# Editing a nanobody against protease synthase and sporulation protein PAI 2

The target is protease synthase and sporulation protein PAI 2.

Target sequence: MFVPASFAETDTAKLHEFMRRYSFAVLTTHGADGLTANHLPLLLDAEAGPRGRLFGHMARANPQWRQAGGEALAVFSGPHTYVSPTWYEEEGTVPTWNYVAVHAYGRFQIVEDDDELLEILRRSVATYESTMPAPWSFDDSAASVRGQLKAIVGFHVEITRLEGKWKLNQNHPERRRRRVAEELESRDDADSVAIAELMRQSLE

Starting nanobody, numbered sequentially along the chain: QVQLQESGGGLVQAGGSLRLSCVASGRTSGLASMVWFRQAPGKERKFVAAIIFGFLKYAESVKGRFTISRDNAKNTVHLQMNSLKPEDTAVYYCHSIDYRESKNYWGKGTQVTVSS

All structures and outcomes here are computed predictions, not experimental measurements.

1. The binder's asparagine 104, in CDR3, only grazes the target's loop residues Pro135 and Ser137. Does changing it to histidine make predicted binding better or worse? Neither; it is about the same, and the starting sequence remains the working design. The histidine packs against both residues and hydrogen-bonds to Ser137, but the binder's Ile97 loses contact with the target's Ser130, which may offset the gain.

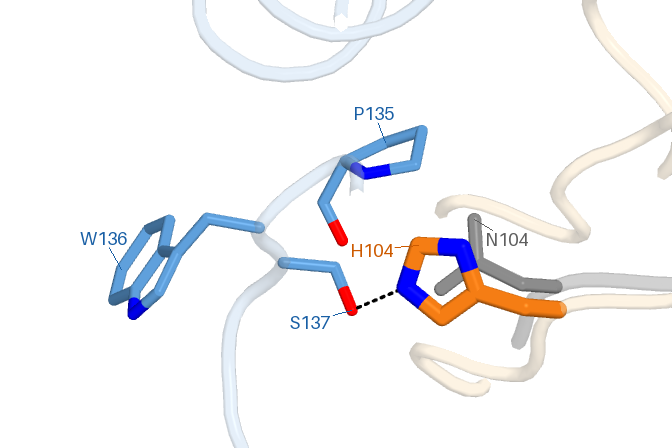
Asparagine 104 to histidine near the target's Pro135, Trp136 and Ser137, with the old side chain gray, the new one orange and target residues blue. Dashes in these pictures mark polar contacts in a single prediction; some don't hold up in repeat predictions, and the text doesn't count them.

2. This trial changes isoleucine 52 to tyrosine in CDR2 and serine 102 to threonine in CDR3. The isoleucine rests on the target's helical Thr127 and Ser130, while the serine touches Phe138 and makes a backbone hydrogen bond to Ser137. Is the variant predicted to bind more tightly? No, it is far weaker, with no reliable binding arrangement, and is dropped. Tyrosine may be too bulky against the helix, though either edit could be responsible.

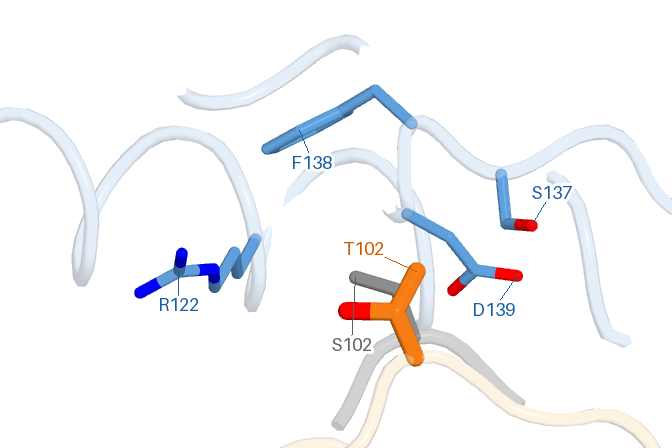
Serine 102 to threonine, overlaid on the earlier pose, near the target's Arg122, Ser137, Phe138 and Asp139.

3. The edits are phenylalanine 53 to leucine in CDR2 and tyrosine 99 to threonine in CDR3. The phenylalanine packs against the target's Arg123 and Ala126, and its backbone hydrogen-bonds to Arg20. The tyrosine lies on Glu119, Arg122 and Arg123, hydrogen-bonding to the glutamate. Would the variant be expected to bind less well? Yes, much less well, so neither edit stays. No dependable pose emerges, perhaps because removing both rings uncovers too much of this helix.

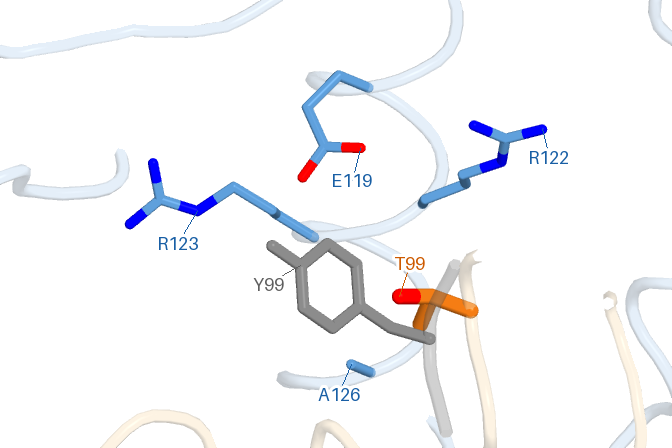
Tyrosine 99 to threonine beside the target's Glu119, Arg122, Arg123 and Ala126.

4. Here glycine 54 goes to aspartate in CDR2, and serine 102 to asparagine. The glycine just brushes the target's Arg20, and the serine contacts Ser137 and Phe138. Does the pair do anything to predicted binding? Yes, it strengthens it, and both edits enter the working design. Asp54 still only brushes Arg20, while Asn102 hydrogen-bonds to the backbone of Phe138 and packs against Phe138 and Asp140. The amide's longer reach may help, as may a negative charge near the arginine, but their shares cannot be separated.

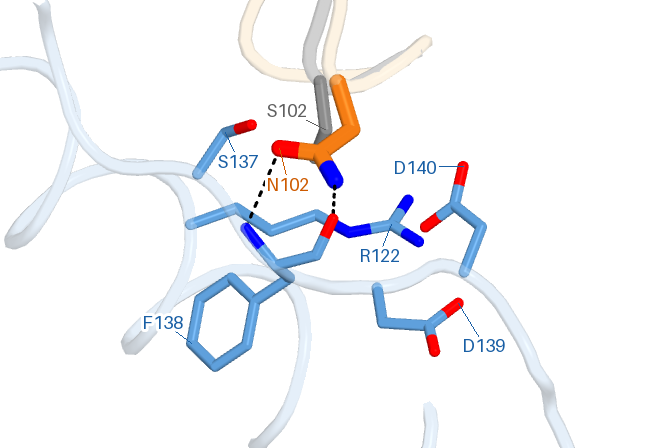
Serine 102 to asparagine among the target's Arg122, Ser137, Phe138, Asp139 and Asp140.

5. This trial takes phenylalanine 55 to arginine in CDR2 and arginine 100 to tyrosine in CDR3. The phenylalanine covers the target's helical Glu17, Arg20 and Arg21. The binder's arginine forms a salt bridge with Glu119 and a backbone hydrogen bond to Arg122. Is predicted binding better or worse? Far worse, and the working design stands. The variant cannot be placed with confidence. Arg55 might be repelled by the two target arginines, and Tyr100 cannot form a salt bridge; either could matter.

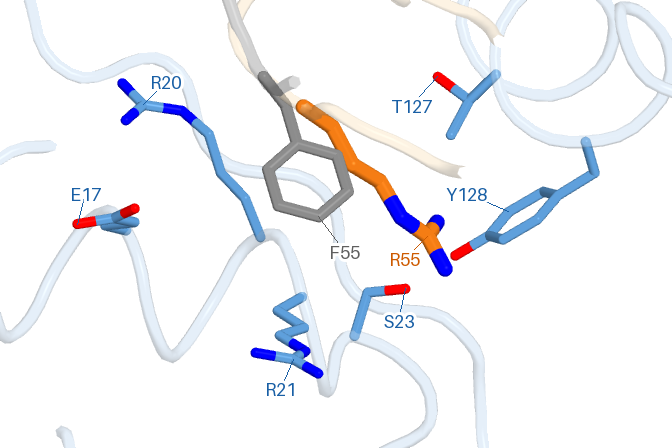
Phenylalanine 55 to arginine with the target's Glu17, Arg20, Arg21, Ser23, Thr127 and Tyr128.

6. Now the only edit is phenylalanine 55 to leucine, replacing the ring that lies on the target's Glu17, Arg20 and Arg21. Is the variant predicted to bind more tightly? Yes, and it becomes the working design. Leu55 packs against the two arginines, and the backbone of the binder's Leu56 gains a hydrogen bond to Arg21. The smaller nonpolar side chain may let CDR2 settle closer. The gain comes even though the binder's Tyr99 loses its hydrogen bond, and Arg100 its salt bridge, to the target's Glu119.

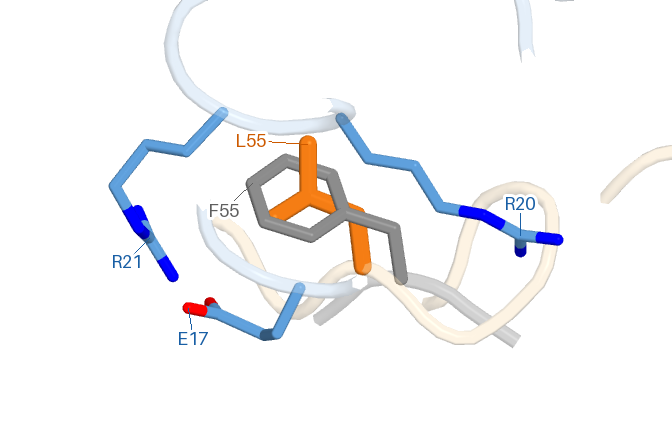
Phenylalanine 55 to leucine against the target's Glu17, Arg20 and Arg21.

7. The edits are aspartate 54 to glycine and, in CDR3, isoleucine 97 to leucine. The aspartate has only a glancing contact with the target's Arg20, whereas the isoleucine touches Ala126, Glu129, Ser130 and Pro135. Would the variant be expected to bind less well? Yes, by a wide margin, and it is discarded. Gly54 still grazes Arg20, but Leu97 keeps only Ala126. The binder's Phe53 gains packing on the target's Arg123 and Thr127, and Arg100 regains its salt bridge, without rescuing the design. Leucine's different branching may fit poorly, though losing the aspartate could also contribute.

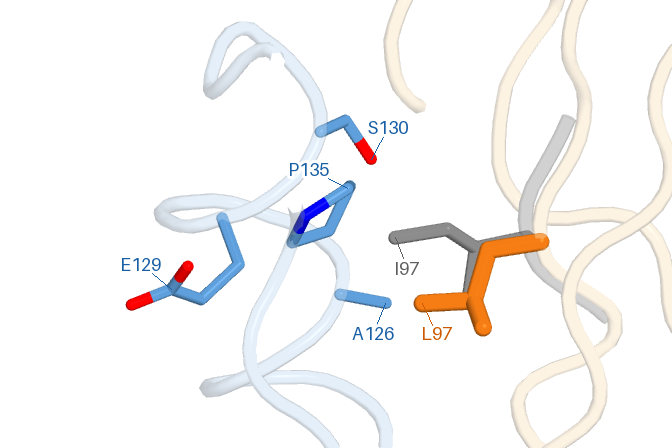
Isoleucine 97 to leucine near the target's Ala126, Glu129, Ser130 and Pro135.

8. The binder's tyrosine 99 lies across the target's Glu119, Arg122 and Arg123. Does changing it to leucine do anything to predicted binding? Yes, it weakens it greatly, leaving no trustworthy pose, so the tyrosine stays. Its hydrogen bond to Glu119 is already absent from the working design, which suggests that the broad ring against these long charged side chains is what counts. That would also fit the threonine result in trial 3.

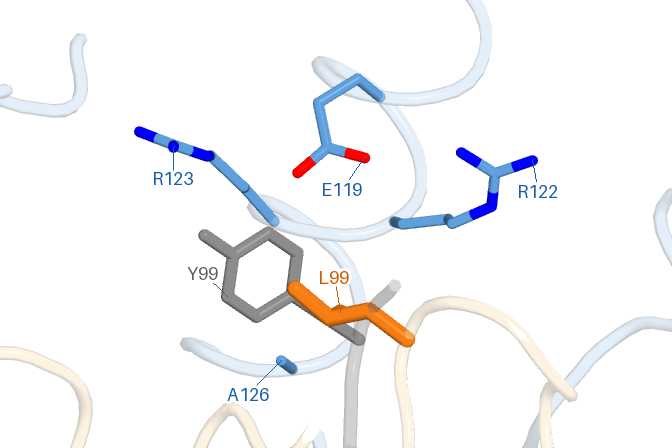
Tyrosine 99 to leucine beside the target's Glu119, Arg122, Arg123 and Ala126.

9. This trial changes isoleucine 52 to methionine and aspartate 54 to leucine. The isoleucine sits on the target's Thr127 and Ser130, and the aspartate skims Arg20. Is predicted binding better or worse? Much worse, with no settled pose, and both edits are rejected. As in trial 2, the helix may need isoleucine's compact shape, but the lost negative charge is another possible cause.

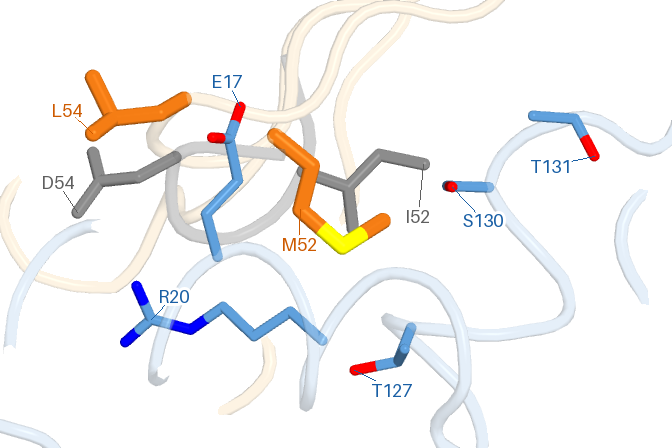
Isoleucine 52 to methionine and aspartate 54 to leucine with the target's Glu17, Arg20, Thr127, Ser130 and Thr131.

10. The edit is asparagine 104 to histidine, now in the current working design, where the asparagine still grazes the target's Pro135 and Ser137. Is the variant predicted to bind more tightly? No, binding is essentially unchanged, and the edit is not kept. His104 packs against both residues, and the binder's framework Arg45 gains a hydrogen bond to the backbone of the target's Pro133. However, the binder's Ile97 loses Glu129 and Pro135, so the changes probably cancel.

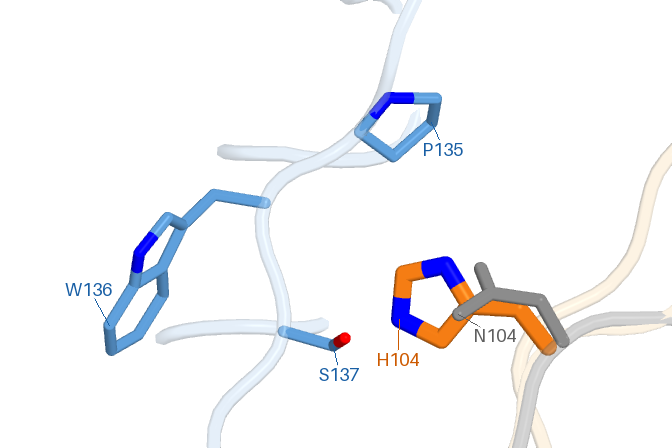
Asparagine 104 to histidine near the target's Pro135, Trp136 and Ser137.

11. The binder's histidine 95, in CDR3, lightly touches the target's Ser130 and Pro135. Would changing it to phenylalanine be expected to weaken binding? No, the variant does about as well, and the working design is unchanged. Phe95 packs against Pro135, a natural partner for an aromatic ring, but the binder's Ile97 loses that same proline. One contact seems to replace another.

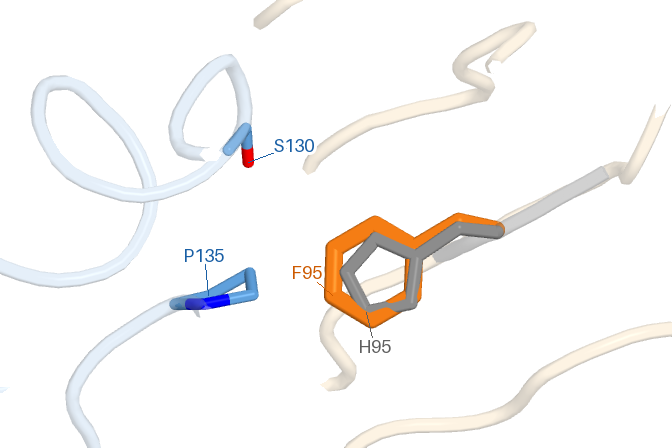
Histidine 95 to phenylalanine beside the target's Ser130 and Pro135.

12. The edits are leucine 55 to serine and leucine 56 to proline, both in CDR2. The first leucine packs against the target's Arg20 and Arg21, and the second makes a backbone hydrogen bond to Arg21. Do they do anything to predicted binding? Yes, they weaken it sharply and are dropped. No convincing pose is found. Serine offers little packing surface, while proline restricts the backbone and lacks an amide hydrogen, so either might undo this contact.

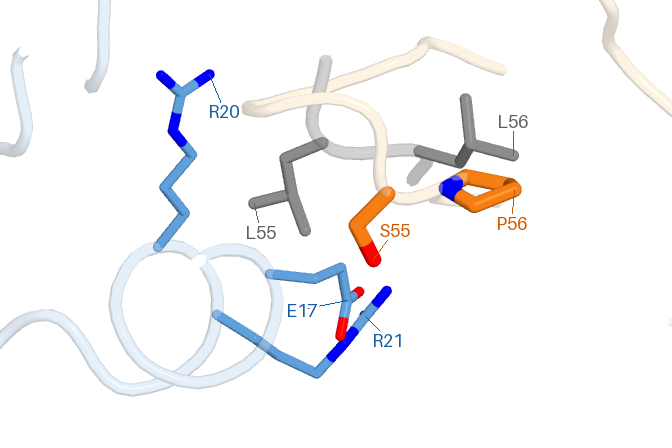
Leucine 55 to serine and leucine 56 to proline, overlaid on the earlier pose, near the target's Glu17, Arg20 and Arg21.

13. Here aspartate 54 goes to glycine and leucine 55 to lysine. The aspartate brushes the target's Arg20, and the leucine rests on Arg20 and Arg21. Is predicted binding better or worse? Far worse, without a credible pose, so the working design holds. Together the edits remove a negative charge and add a positive one beside two arginines, making repulsion a plausible cause.

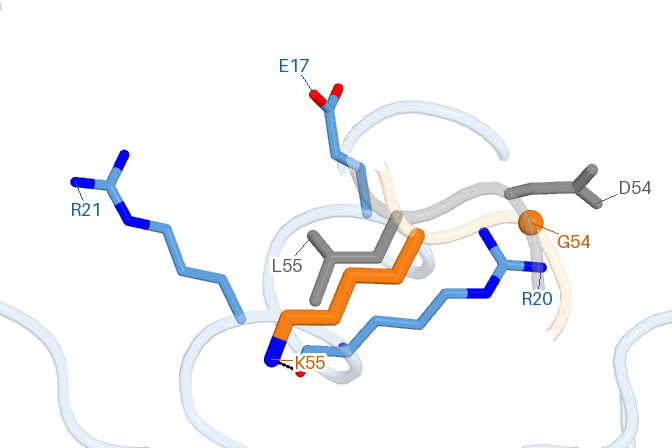
Leucine 55 to lysine and aspartate 54 to glycine by the target's Glu17, Arg20 and Arg21.

14. This trial takes leucine 55 to aspartate and asparagine 102 to serine. The leucine lies on the target's Arg20 and Arg21, while the asparagine packs against Phe138 and hydrogen-bonds to its backbone. Is the variant predicted to bind more tightly? No, it is much weaker, its pose is uncertain, and it is set aside. Serine is tolerated at 102 in the starting design, so suspicion falls more on Asp55: an opposite charge may not replace nonpolar packing on the arginines. Neither edit is isolated, however.

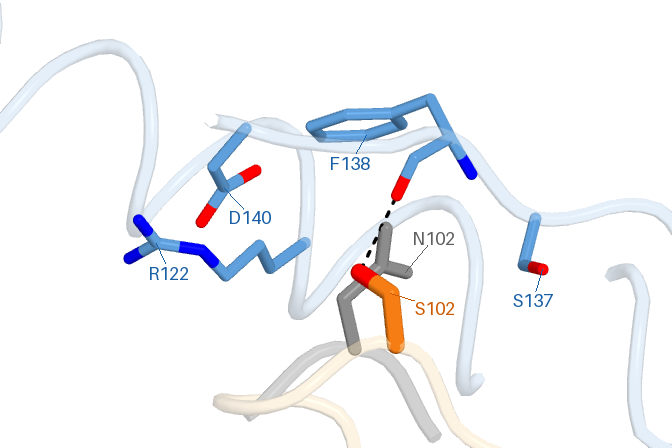
Asparagine 102 to serine near the target's Arg122, Ser137, Phe138 and Asp140.

15. The edits are histidine 95 to phenylalanine and asparagine 104 to histidine. The old histidine grazes the target's Ser130 and Pro135, and the asparagine grazes Pro135 and Ser137. Would the variant be expected to bind less well? No, it is predicted to bind better, and both edits join the working design. Phe95 packs against Ser130 and Pro135, and His104 also meets Pro135, while the binder's Ile97 gives up that proline. Each edit is neutral alone, so the gain appears to need both, perhaps because two rings enclose the proline better than one.

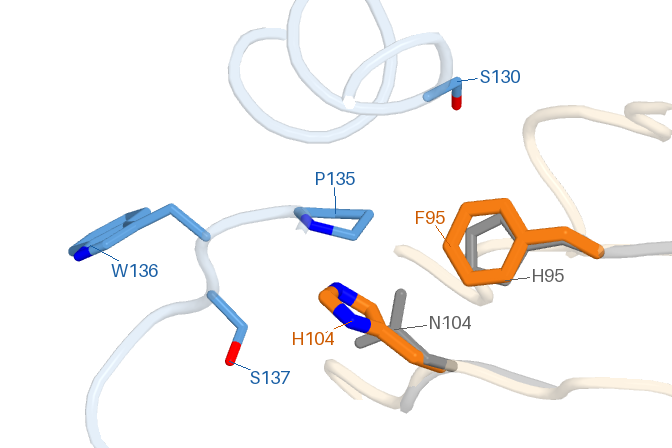
Histidine 95 to phenylalanine and asparagine 104 to histidine around the target's Ser130, Pro135, Trp136 and Ser137.

16. This trial changes leucine 55 to methionine and asparagine 102 to arginine. The leucine now touches the target's Glu17, Arg20 and Arg21, and the asparagine packs against Arg122 and hydrogen-bonds to the Phe138 backbone. Does the pair do anything to predicted binding? Yes, it weakens it greatly and is not kept. Met55 retains only Arg20. Arg102 packs against Phe138 and Asp140 and forms a salt bridge with the latter, but sits near the like-charged Arg122. Elsewhere, the binder's Lys57 meets the target's Thr131 and the bonds to Glu119 return, while the backbone hydrogen bonds to Arg21 and Arg122 disappear. Poorer packing and repulsion may outweigh the gains.

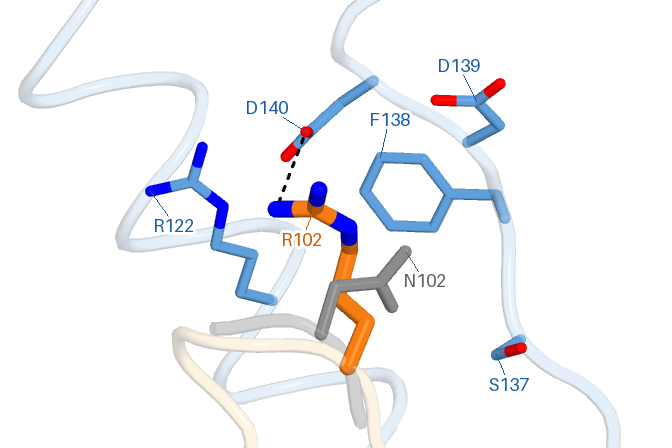
Asparagine 102 to arginine among the target's Arg122, Ser137, Phe138, Asp139 and Asp140.

The best design overall comes from trial 15. It carries glycine 54 to aspartate, phenylalanine 55 to leucine, histidine 95 to phenylalanine, serine 102 to asparagine and asparagine 104 to histidine. It has a confidently modelled interface and is predicted to bind far better than the start.

Final sequence: QVQLQESGGGLVQAGGSLRLSCVASGRTSGLASMVWFRQAPGKERKFVAAIIFDLLKYAESVKGRFTISRDNAKNTVHLQMNSLKPEDTAVYYCFSIDYRENKHYWGKGTQVTVSS

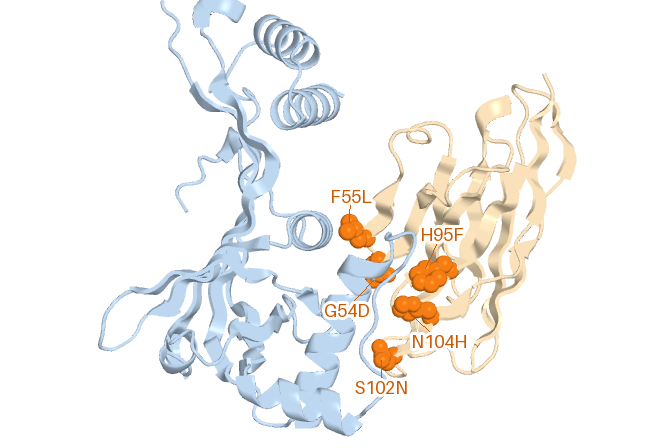
The whole final complex, with the target pale blue, the binder pale orange and side chains that differ from the start as orange spheres.

The predictions favor close, well-shaped packing on this target. Its helix from Glu119 to Ser130 is best served by an aromatic tyrosine at binder position 99 and, tentatively, by isoleucines at 52 and 97, which are edited only alongside other positions. At the target's Arg20 and Arg21, the favored arrangement is nonpolar Leu55, with Asp54 nearby and backbone hydrogen bonds from Phe53 and Leu56. Along the target's loop, it is the paired rings of Phe95 and His104 on Pro135, and the neutral amide of Asn102 at the Phe138 backbone. The binder's Ser33, Val35, Phe37 and Phe47 also contact the target between Ser130 and Pro133, but remain untested.

The predictions argue against losing the ring at binder position 99. Less directly, they argue against charged, very small or flexible side chains at 55, proline at 56 and a positive charge at 102. Salt bridges alone are a poor guide: the one to the target's Glu119 is absent from the best design and present in two variants predicted to bind far worse.